# Side-chain swaps in a minibinder for a response regulator receiver protein

A lone tryptophan, set in a helix among both nonpolar and polar neighbours, marks the binding site on this response regulator receiver protein from Cyanophyceae. All structures and binding effects described here are computed predictions, not experimental measurements.

Target sequence: MNKILIAEDEVRIATFIEKGLRKNGFLTAVASDGKQALQMASNKEFTLLLLDLGLPIKDGWSVLQELRSQDKVLPIILLTAMNDERHCTIAFNLGANAYVNKPFRFSDLLEKINLYLENT

Starting 68-residue minibinder: MVLSGEQFVDIVALLMENPKYKELVQFLLDYFRENRGRIPLSRRQIRILRRFFRRNGKLREFRRILRQ

The predicted pose of the binder on its target:
């Protein structure tokens, strides 16, 4: 059974994702800031990270960089309110696997998640 | 001055609007990969970036990023 780490500081968004994923057979955990996200994602128990770029304490860009500097191959899907091709290009350059804009439909997020879990 | 990852990425994205700065963009992305979450820029580096953005009519956007 796959366990997904949700790094998101907005409780309503984190709960929305968590409930949807649990309904679809996933285990979940929530990190509410970037320091917690980095600490939790460094453990081997997660098969995918959903990473909000606007996290407090340590932003999602910094979390992404640090995880990839640790040779972590964990699939990372970024969540962001930024709707900008240039930021998307930067995200992929820094090692993100996918980029999902807020607001999003849960079905679209789930499709992306399943794509990257099938490839691992 | 020490930038957040978000501020740094926003600056790089702003430079990407002009393809002539492609090599500078790549240098800055390499620099980010080598630093852990907080990105020190010297006063000289800030002045260089300010000059670039003034030349391209983006000084207001650059200043906004530095204040966020």
């Amino acid at each position: 059974m796959n366990k997904i780490l949700i790094a998101e500081d907005e409780v309503r968004i984190a709960t929305f994702i968590e409930k949807g994923l649990r309904k679809n057979g996933f285990l979940t955990a929530v990190a509410s800031d970037g320091k917690q996200a980095l600490q939790m994602a460094s453990n081997k128990e997660f098969t995918l990270l959903l990473l909000d770029l606007g996290l407090p304490i340590k932003d999602g860009w910094s979390v992404l960089q640090e995880l990839r500097s640790q040779d972590k191959v964990l699939p990372i899907i970024l969540l962001t309110a930024m709707n900008d091709e240039r930021h998307c290009t930067i995200a992929f350059n820094l090692g993100a696997n996918a980029y999902v804009n807020k607001p999003f439909r849960f079905s679209d997020l789930l499709e992306k998640i399943n794509l990257y879990l099938e490839n691992t | 001055m020490v930038l957040s990852g978000e501020q740094f990425v926003d600056i790089v994205a702003l430079l990407m609007e002009n393809p002539k700065y492609k090599e500078l963009v790549q240098f800055l992305l390499d620099y980010f990969r080598e630093n852990r979450g907080r990105i020190p820029l010297s006063r000289r580096q800030i002045r260089i970036l300010r000059r670039f953005f003034r030349r391209n009519g983006k000084l207001r956007e650059f200043r906004r990023i530095l204040r966020q």

The binder's helix 1 lies against target D59, the tryptophan W61, and a stretch comprising R86, H87, T89 and I90. Helix 2 meets target W61, Q65, N93 and L94. Each step makes one or more swaps in the incumbent, the best binder design so far.

## Step 1: V9F, N35D and R36G

The V9F, N35D and R36G variant is predicted to bind the target far worse. Binder V9, in helix 1, rests on target W61 and I90, whereas loop residues N35 and R36 only graze the target. The variant cannot be placed reliably. Crowding by the phenylalanine ring is plausible, but the loop also becomes more negative, and the effects cannot be separated.

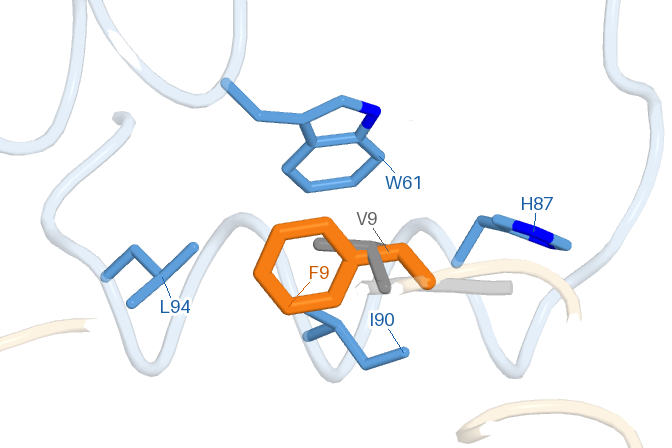
V9F, with the old side chain in gray, the new one in orange, and target W61, H87, I90 and L94 in blue. Only one of the repeated predictions is pictured each time, with dashes for its possible hydrogen bonds; some don't hold up in repeat predictions, and the text doesn't count them.

## Step 2: E6D, A13S and F32W

If E6D, A13S and F32W are tested together, they are expected to come out behind the incumbent. Binder E6 and F32 both lean on target W61, and A13 lies against target H87. No dependable pose emerges, so the shorter acid, the added hydroxyl and the larger ring all remain possible causes.

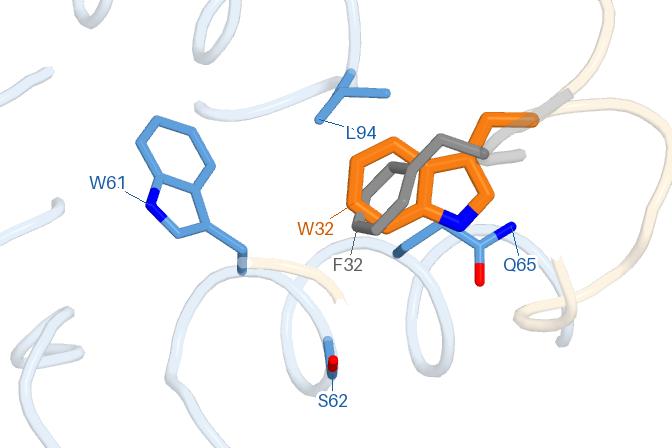
F32W beside target W61, S62, Q65 and L94.

## Step 3: G37L

The G37L variant, set against the incumbent, is modelled as an equivalent binder. The loop glycine's backbone hydrogen bond to target S62 gives way to leucine packing against target E66. One contact seems to pay for the other, and the starting design stays.

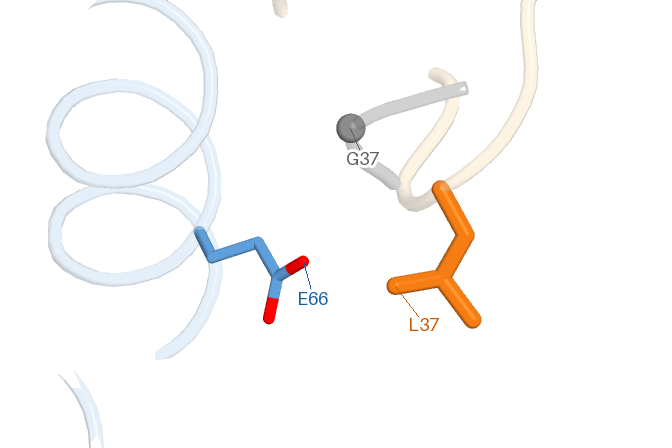
G37L near target E66, with the old binder laid onto the new pose.

## Step 4: E6M and M16D

The E6M and M16D variant is predicted to bind about as well, and is not kept. Binder M6 preserves the contacts with target D59 and W61. Farther along helix 1, D16 gives up methionine's packing on target T89 and I90 but forms a salt bridge and a backbone hydrogen bond with target R86. Binder E17 and A13 lose those same links, so the interactions appear merely to change hands.

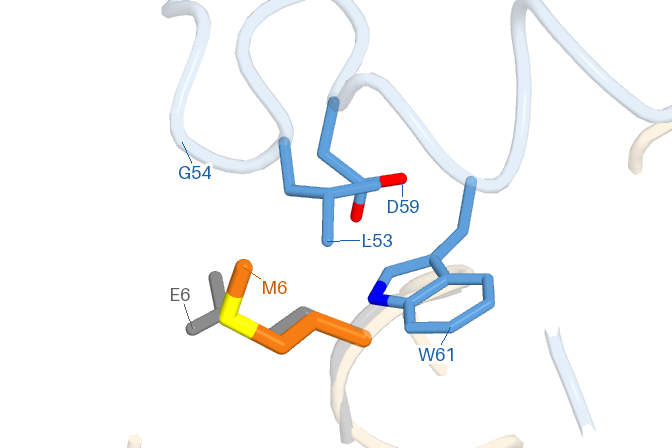
E6M beside target L53, G54, D59 and W61.

## Step 5: G5I and M16L

Tested together, G5I and M16L are expected to fall far behind the incumbent. Binder G5 bonds through its backbone to target D59, while M16 spans target R86, T89 and I90. The variant's placement is uncertain. Glycine lets a helix approach a surface closely, which isoleucine may prevent, although the branched leucine could also fit poorly.

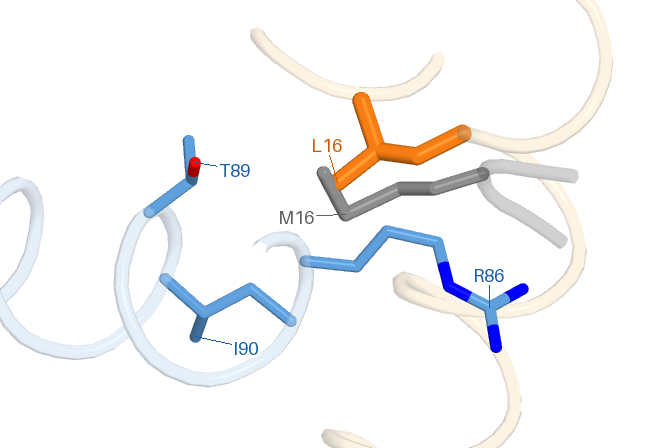
M16L beside target R86, T89 and I90.

## Step 6: N35A

The N35A variant, set against the incumbent, is a stronger binder in the model. Binder N35, in the loop after helix 2, only brushes target Q65, whereas A35 makes a backbone hydrogen bond to it. A methyl group cannot form that bond itself, so the smaller side chain probably lets the main chain settle into position. N35A is carried forward.

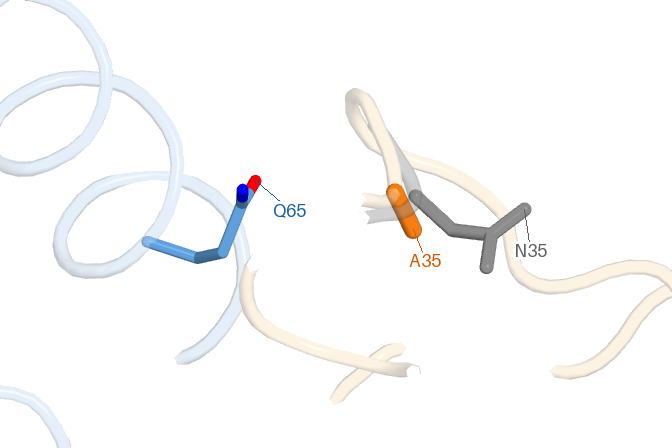
N35A beside target Q65.

## Step 7: V9I and M16Y

The V9I and M16Y variant is predicted to bind worse. Binder I9 keeps valine's partners, target W61 and I90, but Y16 retains only target T89, losing R86 and I90. This suggests that a rigid ring follows the surface less well than flexible methionine, though isoleucine's extra bulk may contribute.

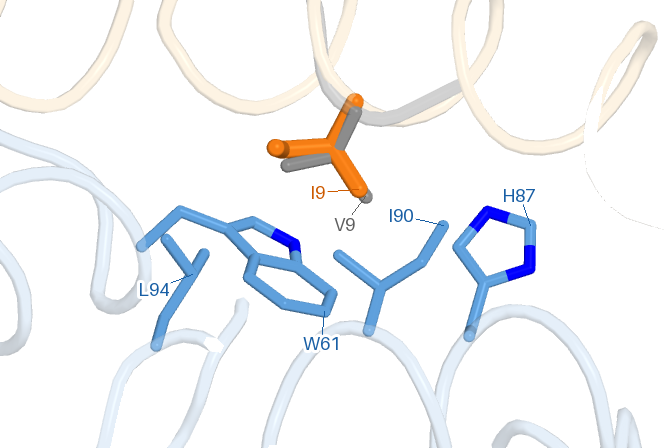
V9I among target W61, H87, I90 and L94.

## Step 8: S4Y and L29I

If S4Y and L29I are tested, the expected result is level with the incumbent. Binder position 4 skims target D59 with either side chain. In helix 2, I29 stays against target N93 but loses leucine's contact with target I90, and binder R33 loses a hydrogen bond to N93. These losses appear inexpensive, but neither swap is kept.

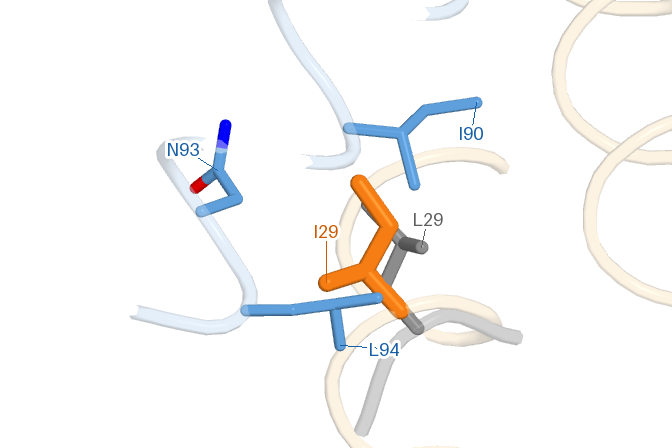
L29I beside target I90, N93 and L94.

## Step 9: E6R and F27E

Set against the incumbent, the E6R and F27E variant is a stronger predicted binder, and both swaps are kept. Binder R6 retains the backbone bond to target D59 and the packing on W61. Position 27 has no lasting target contact, and binder F32 slips off W61, so the contacts do not explain the gain. Replacing a negative charge with a positive one near acidic D59 may help, but neither swap is tested alone.

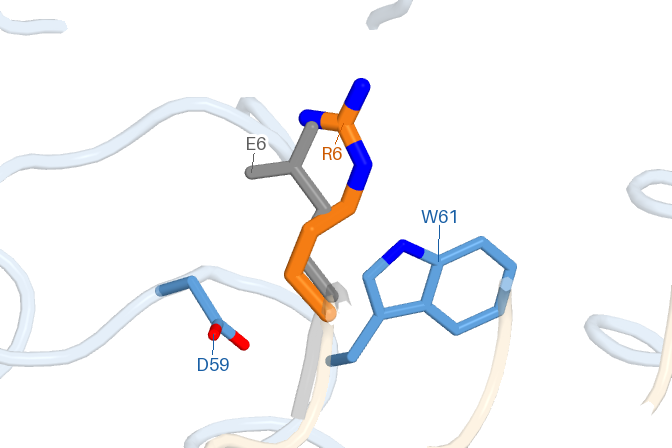
E6R beside target D59 and W61.

## Step 10: L29F and E34P

The L29F and E34P variant is computed to bind far worse. Yet binder F29 adds target I90 and L94 to its contact with N93, and P34 grazes target Q65 where glutamate made no regular contact. Proline lacks the amide hydrogen that helical bonding uses and may distort the end of helix 2. Alternatively, the ring may crowd its new neighbours.

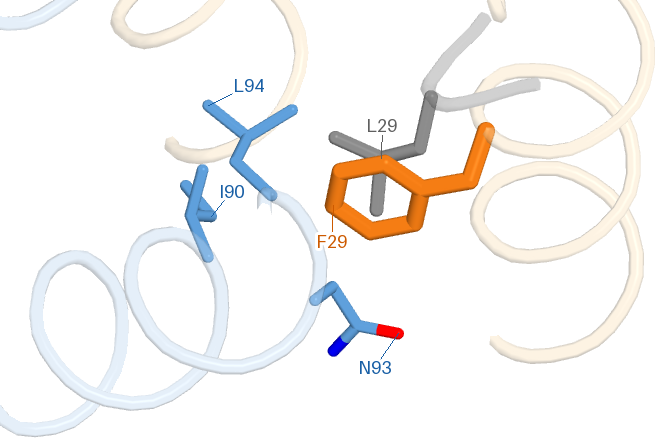
L29F beside target I90, N93 and L94.

## Step 11: V2E and F8M

Tested together, V2E and F8M are expected to come out ahead of the incumbent. Neither binder position, one in the opening loop and one in helix 1, engages the target steadily before or after, and binder G5 loses its backbone bond to target D59. The contacts leave the improvement unexplained. Both swaps are carried forward.

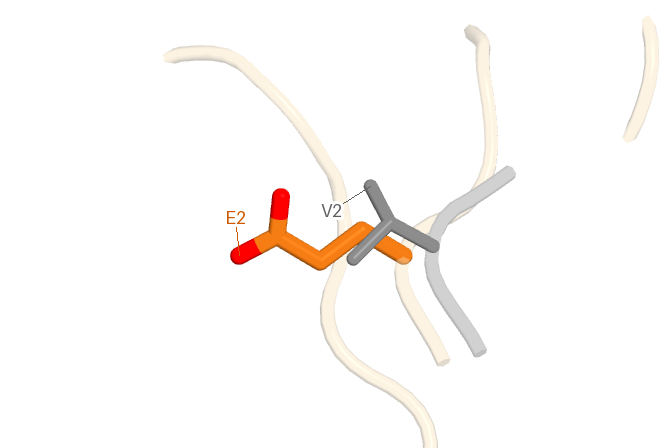
V2E, with no target residue close enough to be drawn.

## Step 12: V9E, L29K and G37D

The V9E, L29K and G37D variant is modelled as a far weaker binder than the incumbent, with no trustworthy pose. Charges replace binder V9 on target W61 and I90, binder L29 on target N93, and binder G37 at the rim. Burying glutamate against nonpolar side chains strips away water without supplying a partner charge, making V9E a likely, though unproven, contributor.

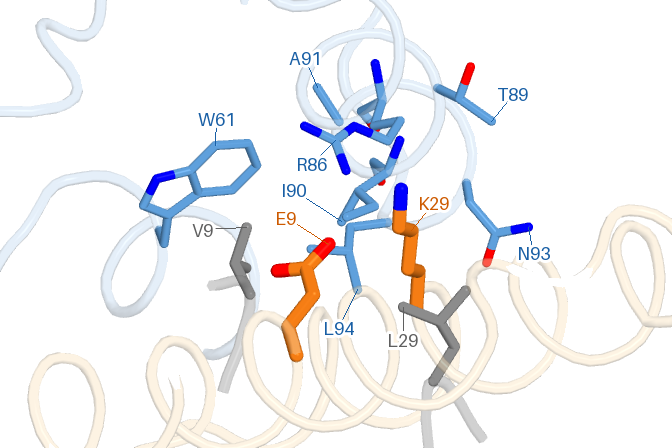
V9E and L29K, with the variant laid onto the earlier design's pose, near target W61, R86, I90, N93 and L94.

## Step 13: Q26N, E34R and F52I

The Q26N, E34R and F52I variant is predicted to bind better and becomes the incumbent. Binder N26 loses a glancing contact with target N93, R34 gains one with target Q65, and position 52 in helix 3 stays out of the interface. Binder R33 loses its bond to the N93 backbone. These changes offer no clear explanation, although arginine might suit a region that includes acidic target E66.

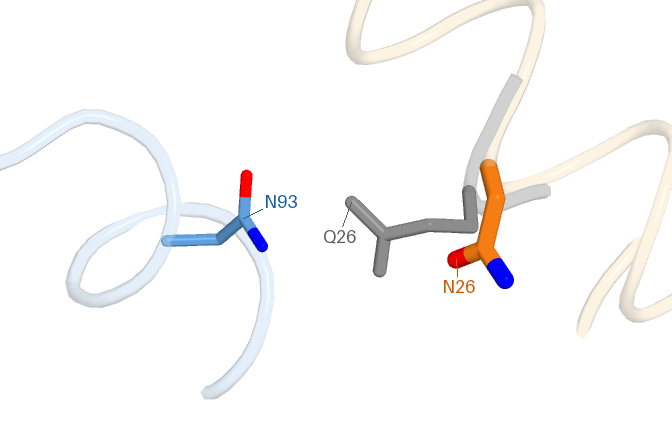
Q26N near target N93.

## Step 14: V12M and F32N

If V12M and F32N are tested, they are predicted to finish far behind the incumbent. Binder M12 still rests on target I90. N32 keeps target L94 but loses phenylalanine's packing and backbone bond with target Q65, and binder R33 also loses its bond to Q65. Despite gains elsewhere, a small polar side chain seems unable to hold helix 2 in place, though V12M may share responsibility.

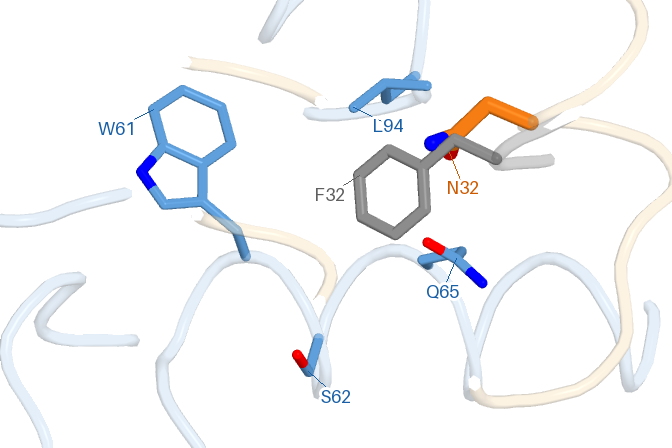
F32N beside target W61, S62, Q65 and L94.

## Step 15: R38E

The R38E variant, set against the incumbent, is computed to be an equivalent binder. This binder loop position has no persistent target contact with either charge, which probably explains why the reversal matters little. The incumbent stays.

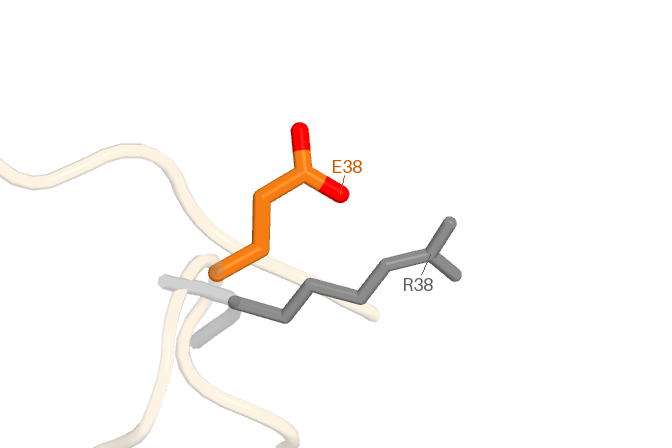
R38E, with no target residue near enough to be shown.

## Step 16: G5L, R6V and A35H

The G5L, R6V and A35H variant is predicted to bind far worse. Binder L5 trades glycine's backbone bond, now to target S62, for packing on target W61 and Q65, while V6 loses W61. Binder H35 keeps its backbone bond to Q65, but F32 loses its packing there and R33 its bonds to target Q65 and N93. Bulk at position 5 may displace helix 2, an inference consistent with step 5 but not isolated.

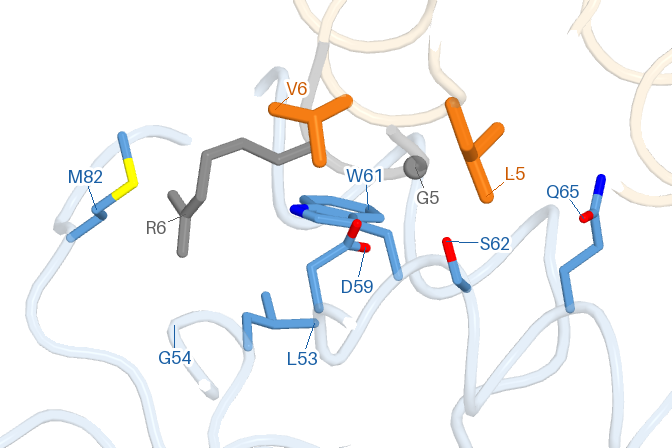
R6V and G5L among target residues including D59, W61, S62 and Q65.

## Step 17: D10Y, A13L and F32I

Tested together, D10Y, A13L and F32I are expected to trail the incumbent by a wide margin. Binder Y10 loses aspartate's hydrogen bond to target H87. L13 exchanges its backbone bond to target R86 for packing on R86, H87 and I90, while binder M16 lets go of target T89 and binder E17 stops packing on R86. Binder I32 keeps its packing, but it and R33 lose their backbone bonds to target Q65. Larger side chains may be propping helix 1 away from its polar partners.

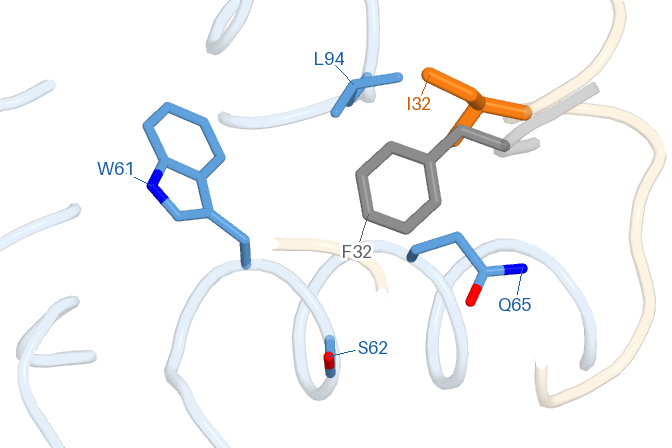
F32I beside target W61, S62, Q65 and L94.

## Step 18: A13V and F32W

The A13V and F32W variant, set against the incumbent, is a weaker predicted binder. Binder V13 presses on target R86 and H87 but loses alanine's backbone bond, and W32 adds target W61 to phenylalanine's contacts. Meanwhile binder R6 stops packing on target D59 and W61, and binder D10 loses target H87. The added bulk appears to unseat helix 1, but as in step 2, positions 13 and 32 cannot be judged separately.

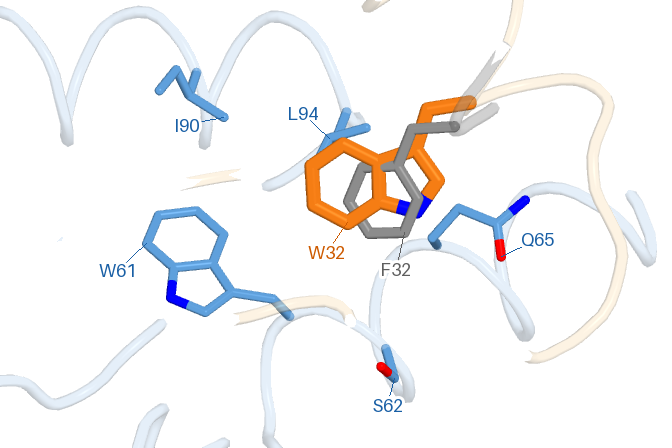
F32W among target W61, S62, Q65, I90 and L94.

## The design with V2E, E6R, F8M, Q26N, F27E, E34R, N35A and F52I

The best design is the incumbent from step 13, which also carries the swaps from steps 6, 9 and 11. It is predicted to bind far better than the starting design, with a confidently modelled interface.

Final sequence: MELSGRQMVDIVALLMENPKYKELVNELLDYFRRARGRIPLSRRQIRILRRIFRRNGKLREFRRILRQ

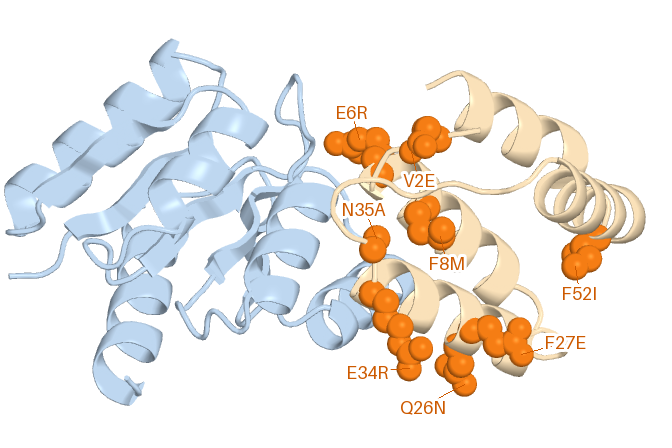
The final complex, with the target in pale blue, the binder in pale orange and side chains that differ from the start as orange spheres.

The predictions favor a nonpolar centre of well-matched size: binder V9 and V12 on target I90, with V9 also on W61, flexible M16 across target R86, T89 and I90, and F32 against target Q65 and L94. Aspartate at 16 appears tolerable when it pairs with R86. Around this centre they favor polar links from binder D10 to target H87, E17 to target R86, and R33 to target Q65 and N93. Small residues at binder positions 5, 13 and 35 accompany backbone bonds to target S62, R86 and Q65, respectively, and a long side chain such as arginine at 6 suits target D59 and W61.

The predictions disfavor designs with bulk at binder positions 5 or 13, a ring or charge at 9, tyrosine at 10 or 16, proline at 34, or asparagine, isoleucine or tryptophan at 32, although each warning comes from combined swaps. In general, they favor preserving a close backbone fit over adding side-chain bulk.